A surface crowded with arginines poses a particular chemical problem. Each side chain offers a positive charge to pair with and a long stem to lie against, but it is flexible and well hydrated, and a binder must repay whatever water it displaces. The site considered here, on the regulatory protein RecX from Microbacterium, combines arginine-rich helices with a short loop. The binder is an 89-residue minibinder. All structures and effects on binding described here are computed, and none has been tested by experiment.

The target sequence: MVAFRPSDGEKLAPVTSLDAHRGERRAPEAESEDAPPALPDLEAAAVRALSRRNLTEREVAKLVREKGGDARQAEAVLERLRELGYVDDSRVAEELVHRLADGRGKSRAVVAREMAARGVPSDIGDAALDGISDEHERTVAVELALKRGAQLSSADDQAFTRRLTGYLARRGYAGDIVREAVAAAAAERRSSVRFR

The starting binder: SDDEEDLAEDKQFLKNLLEEAKGYIDQLQAEFDKRNLSEESRKEFEGIKARYEEIRKEAEAGGDAAALAVRMEKLLKRILKLMKDVAKQ

Folding the sequences together gives this model.
């Protein structure tokens, strides 16, 4: 698994206490008003969350745990939701490629890190990213640089390079692609100055 | 000015990358503290930590945030590769 972006930020959130969780497992003698949630209630909560957006299996398991479910209940919910086609990590991965790379010009690296943060398994994420060729990525970066560079007509050469480098870096492009795209925009800028 | 806004965005983005990398480094540190991992992986981890500190110190010294962000992206690739290699051991 390649994807280690911290969904860990969610681990820092106050979630269900492990003590309360384990205490209920150890006390089989009596039912209390705080009895563990029933499996259908956990499933209904997961379905409701999925109606708002696609979730990965890891996100569904986290939701079940936050609702007071244990690991067995999370797996039972996931098994049912897989069979119904309501949860599918490949579908989440494909949605992220479409929205971030195709829609917003983000690099493969940014999409990969977002997949990791969402809990997409690395093999599934890698398969979805195979659809973004190196040539496509370079072409998009150059196009972004040309478009942004045209907006920087009043910047001196040093500021032009710095601002364009930052712009592409914030979209996640690798240094060799950034240098190539900035060079292309700089060449276009020199060529167009003569016709002012 | 527009240049001041771009500079602020570059600095914030670099700060975010440094925080992300620190999180991964802390996870790797815990693995190396708990497990008997390969010497090659230990050497790579020490190199990663050294490069992270170089970038962090240059950022604190007011270095070029756009250029540092490019270097951080390269370092993040090394970090993620090491995390994958550690997971296989």

At the outset, the binder's first helix sets Asp3, Asp6, Glu9 and Asp10 against a cluster formed by the target's Arg148, Arg162, Arg163 and Arg170. On its third helix, Ala66 rests against target Thr165. Binder residues Glu20, Glu73 and Leu80 gather around target Arg113. Each variant is made from, and compared with, the best design so far, called the incumbent.

The K74D edit is predicted to boost affinity greatly. Lys74, on the binder's third helix, has no stable partner, whereas Asp74 hydrogen-bonds to the backbone of Gly175 in the target's loop. A short carboxylate suits an exposed backbone NH, and reversing the charge probably helps near so basic a surface. Binder Asp6 also gains a salt bridge to target Arg170, and binder Val70 settles against target Val178. This variant becomes the incumbent.

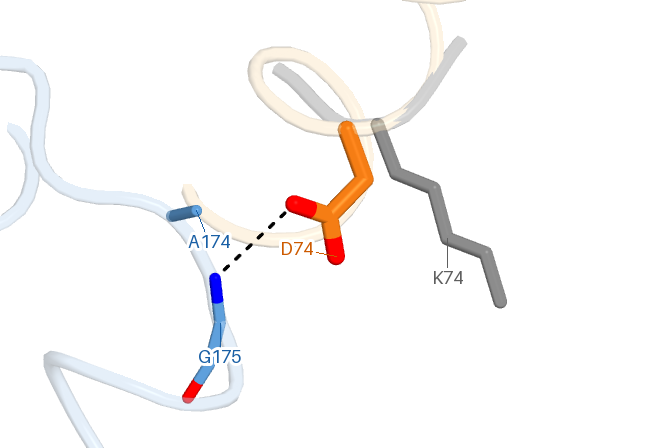
K74D beside target Ala174 and Gly175, with the old side chain in gray, the new one in orange and target residues in blue. These views use one predicted model apiece and draw its polar contacts as dashes; the text goes by what most predictions agree on, which may be fewer bonds.

With A66L, the binder's modelled hold on the target is far looser. Binder Ala66 lies against target Thr165, and with leucine there the complex has no reliable predicted arrangement. A methyl group may be all that fits, so alanine stays.

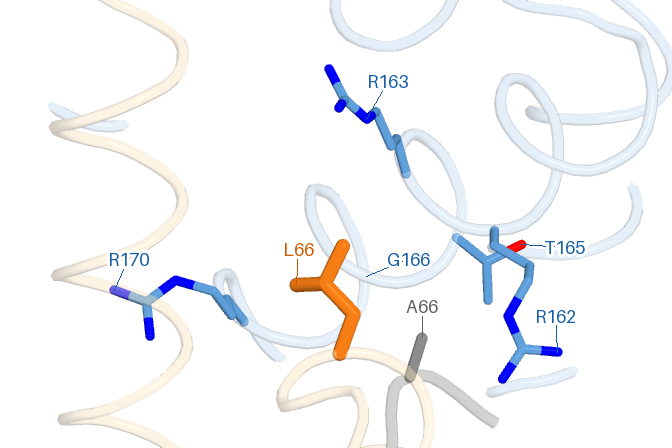
A66L among target Arg162, Arg163, Thr165, Gly166 and Arg170.

Given A66W, affinity will probably fall steeply. The binder again cannot be placed with confidence, so there are no new contacts to inspect. That branched and aromatic replacements both fare badly suggests a lack of room beside target Thr165.

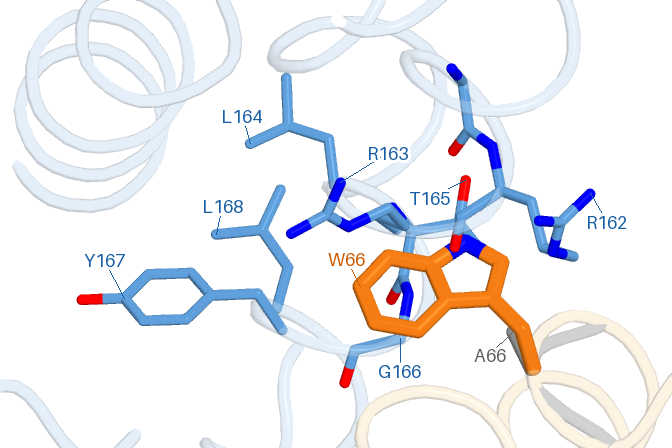
A66W, laid onto the earlier design's pose, with the target stretch from Thr161 to Leu168.

The D6L variant should bind less tightly than the incumbent. Asp6, on the binder's first helix, forms salt bridges with target Arg148, Arg163 and Arg170. Leucine still leans on Arg163 but cannot pair with any charge, which likely explains the loss. Aspartate is kept.

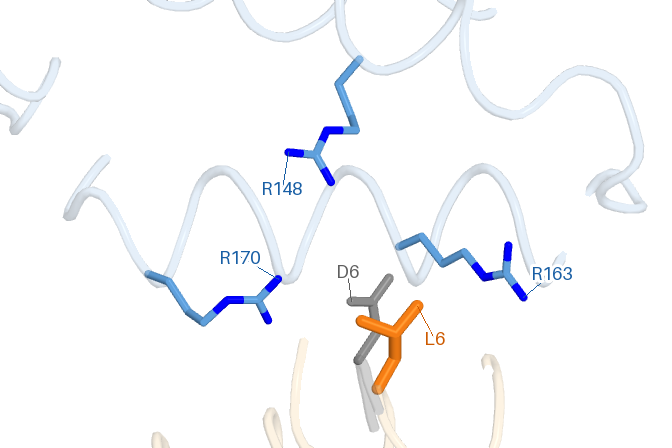
D6L with target Arg148, Arg163 and Arg170.

Together, E20Q and V70E are predicted to compromise affinity severely. In the incumbent, binder Glu20 pairs with target Arg113 and binder Val70 touches target Val178; the variant yields no trustworthy complex. Neutralizing a salt-bridge partner and pushing a charge against a nonpolar patch could each be costly, and their effects cannot be separated here.

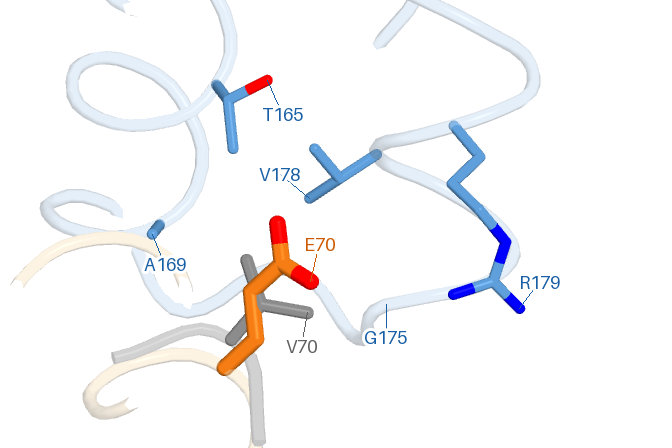
V70E near target Thr165, Ala169, Gly175, Val178 and Arg179.

The edit D2Y leaves the expected grip on the target much looser. Binder Asp2 only grazes target Arg163, yet with tyrosine no dependable binding mode emerges. The contacts do not explain so large an effect.

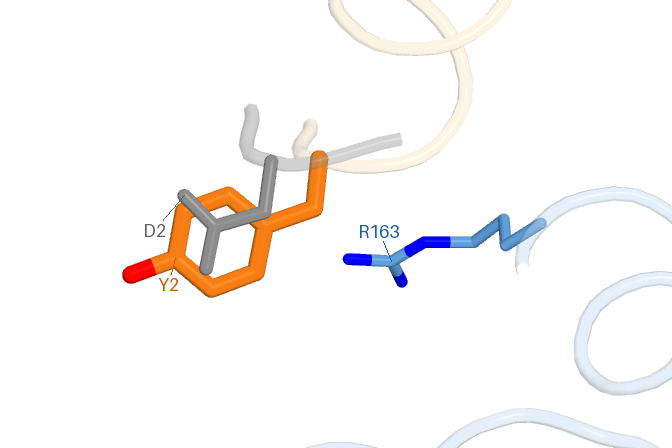
D2Y beside target Arg163.

With L80V, affinity will probably stay put. Leu80, on the binder's third helix, lies against target Arg113, while the shorter valine makes no lasting contact. Leucine's contribution therefore seems modest, but valine offers no advantage and is not carried forward.

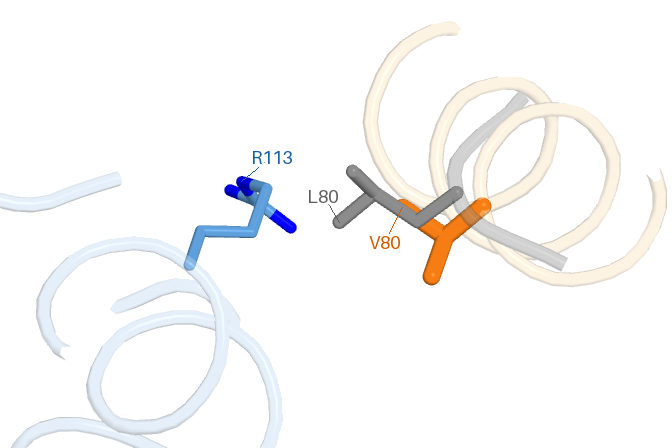
L80V beside target Arg113.

The variant carrying L7Q and V70M should bind about as well as the incumbent. Binder Met70 keeps valine's contact with target Val178 and also reaches Ala169, while binder Gln7 only brushes target Arg162, where leucine rested. Elsewhere, binder Lys84 meets target Ser122, and binder Asp3 loses its salt bridge to target Arg163. Gains and losses may cancel, or all may be small. Neither edit is kept.

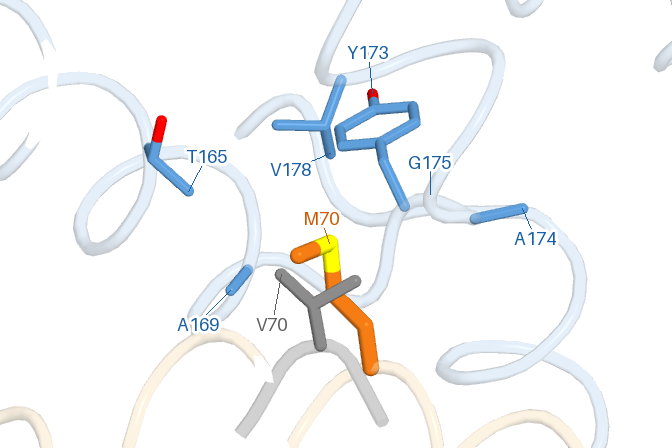
V70M with target Thr165, Ala169, Val178 and the loop from Tyr173 to Gly175.

The edits D10E and A69F sharply compromise computed affinity. Binder Asp10 pairs with target Arg170, and binder Ala69 sits at the edge of contact with target Ala169. With both side chains enlarged, the binder's placement becomes uncertain. The ring may crowd the interface or the longer acid may misalign its charge, but neither edit is tested alone.

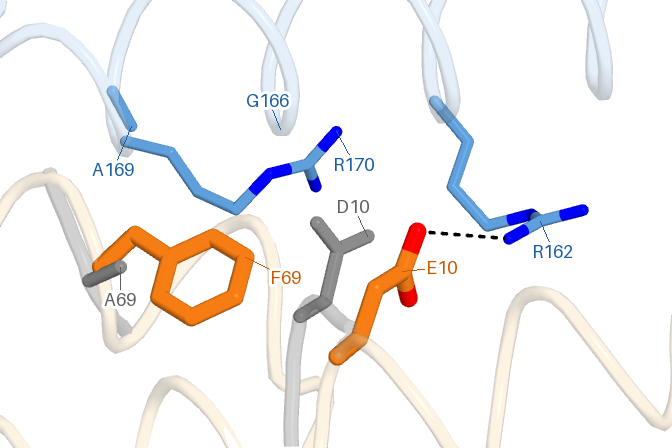
D10E and A69F with target Arg162, Gly166, Ala169 and Arg170.

After F13N, the binder's predicted hold is far tighter. Phe13, on the binder's first helix, touches target Ala169 and Arg170; asparagine keeps only the Arg170 contact, and binder Glu73 gains one with target Ala174. A small polar residue plausibly suits this charged neighborhood and lets the binder settle against the loop. Notice that a side chain can touch less of the target and still be favored. This variant, which retains K74D, is the new incumbent.

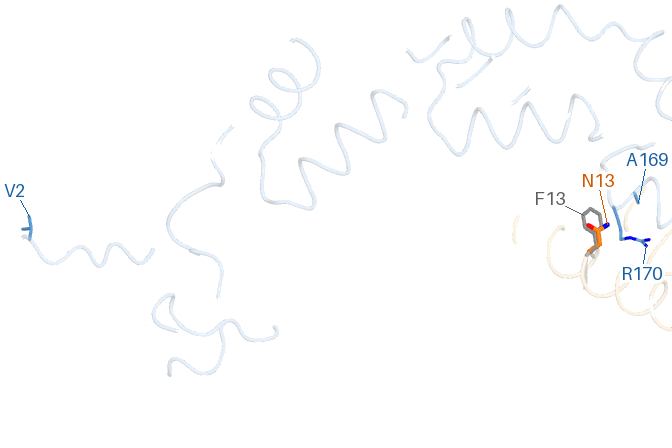
F13N with target Val2, Ala169 and Arg170.

If N13F and E73R are made together, affinity will probably drop a long way. Binder Phe13 regains its contact with target Ala169. Binder Arg73 still touches target Gly172, but loses glutamate's salt bridge to Arg113 and its contact with Ala174. Along the third helix, binder Val70, Leu76 and Lys84 part from target Ala174, Arg113 and Asp126, respectively. This variant alone cannot divide the cost between its edits.

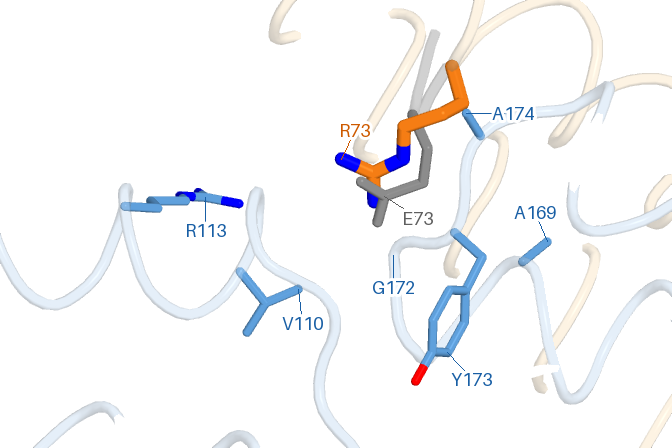
E73R, in the variant also carrying N13F, with target Arg113, Gly172, Tyr173 and Ala174.

The variant with E73R alone should bind less tightly than the incumbent. The same third-helix contacts disappear, plausibly because a long, positive side chain fits poorly between target Arg113 and the loop. The penalty is milder than with N13F included, which again favors asparagine at binder position 13. The incumbent stands.

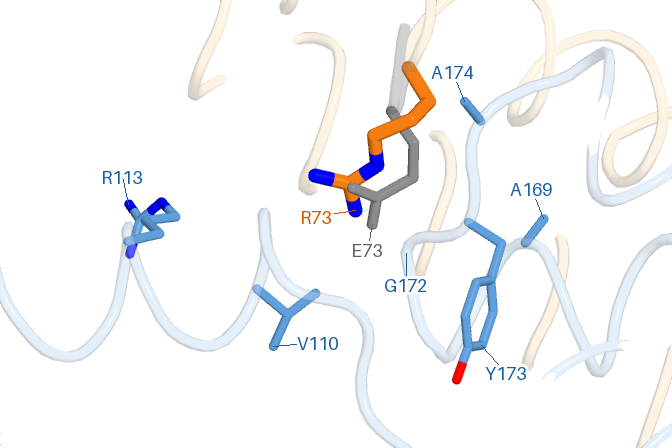
E73R alone, with target Val110, Arg113, Ala169 and the loop from Gly172 to Ala174.

The D3W edit is expected to spare affinity. Binder Asp3 forms salt bridges with target Arg162 and Arg163, whereas tryptophan lies against Ala159 and Arg163. Binder Asp64 also replaces Leu7 in touching target Arg162. New packing may offset the lost charge pairs, or this position near the chain's end may matter little. The edit is not adopted.

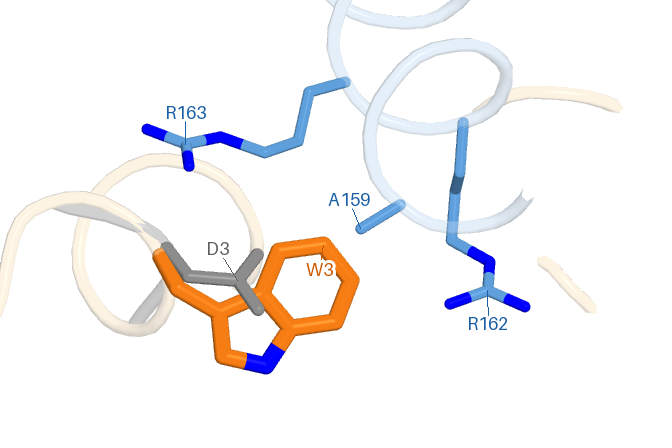
D3W with target Ala159, Arg162 and Arg163.

With Y24W and E73Y, the modelled hold is much looser. Binder Tyr24 skims target Arg113, while Trp24 reaches Ala116 and Ala117. Binder Tyr73 gives up the salt bridge to target Arg113 but spreads over Val110, Arg113, Ala169, Gly172 and Ala174, and hydrogen-bonds to the Ala169 backbone. These richer contacts do not explain the result. Either ring might be too bulky for the helices to seat well, and both edits are dropped.

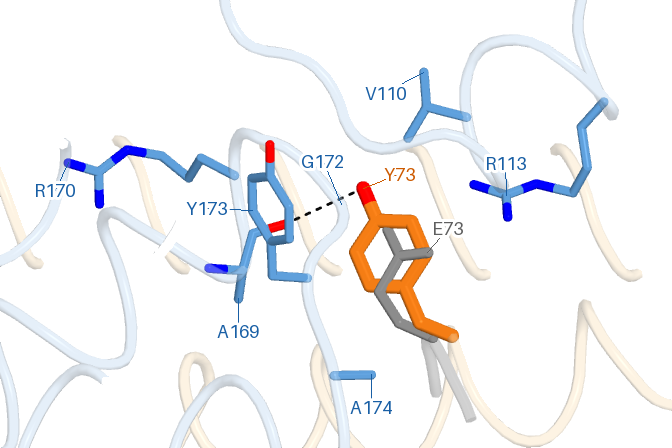
E73Y among target Val110, Arg113, Ala169, Arg170 and the loop from Gly172 to Ala174.

Given E9D, affinity will probably hold steady. The shorter acid on the binder's first helix still touches target Arg170 but no longer forms a salt bridge with it. That bridge may be dispensable because binder Asp6 and Asp10 can pair with the same arginine. Glu9 remains.

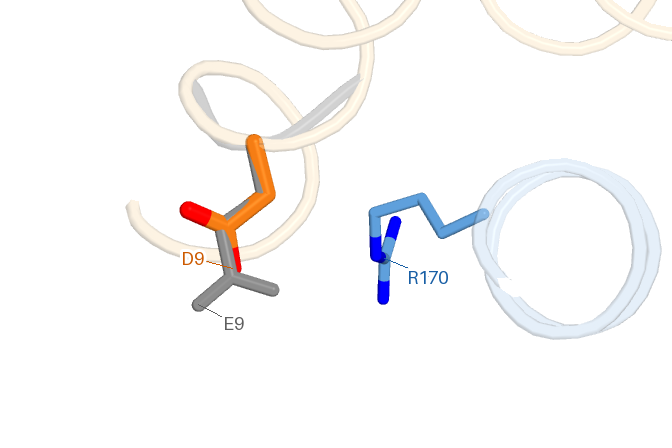
E9D beside target Arg170.

The variant with E73N and L80F should bind more tightly than the incumbent. Binder Asn73 trades the salt bridge with target Arg113 for hydrogen bonds to the backbone of Ala169 and Tyr173, and nestles against Gly172, Tyr173 and Ala174. A compact amide can both donate and accept hydrogen bonds, which may suit this loop. Binder Phe80 keeps leucine's contacts in the incumbent, target Ala112 and Arg113, and extends to Ala116. Binder Tyr24 now rests on target Arg113, while binder Leu7 leaves target Arg162. Neither edit can be credited alone, and both are carried forward.

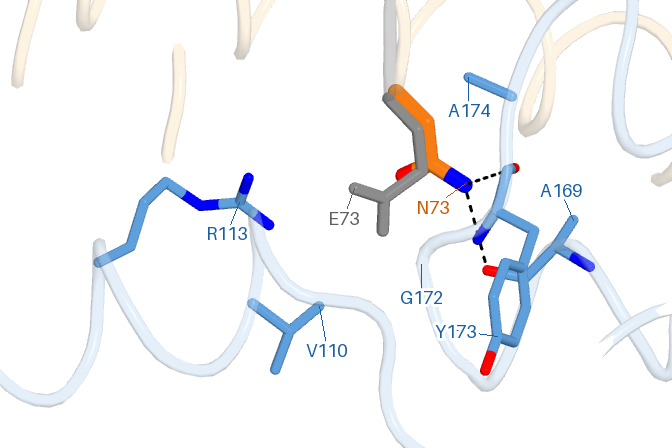
E73N with target Arg113, Ala169, Gly172, Tyr173 and Ala174.

The best design overall thus carries F13N, E73N, K74D and L80F, and is predicted to bind far more tightly than the start, through a confidently modelled interface.

Its sequence: SDDEEDLAEDKQNLKNLLEEAKGYIDQLQAEFDKRNLSEESRKEFEGIKARYEEIRKEAEAGGDAAALAVRMNDLLKRIFKLMKDVAKQ

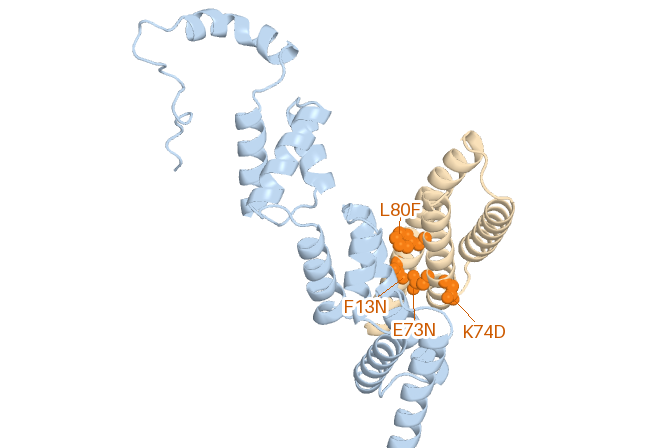
The whole final complex, with the target in pale blue, the binder in pale orange and the side chains that differ from the start as orange spheres.

The predictions favor a binder that meets the target's arginine cluster with acids on its first helix. The clearest case is Asp6, which pairs with target Arg148, Arg163 and Arg170. Binder Asp10 and Glu20 also form salt bridges, though neither is varied alone, while positions 3 and 9 tolerate the changes tried. At binder position 13, beside target Arg170, a small amide is preferred to a phenyl ring.

On the third helix, they favor short polar side chains that bond to the target's backbone in and near the loop: Asp74 most clearly, and Asn73 in the company of Phe80, which covers target Ala112, Arg113 and Ala116. Binder position 66 does best as alanine against target Thr165, and position 70 appears to suit a nonpolar residue against target Val178. The changes to avoid in the binder, by these predictions, are bulk at 66, a hydrophobe in place of the acid at 6, tyrosine at 2, and arginine or perhaps any large side chain at 73.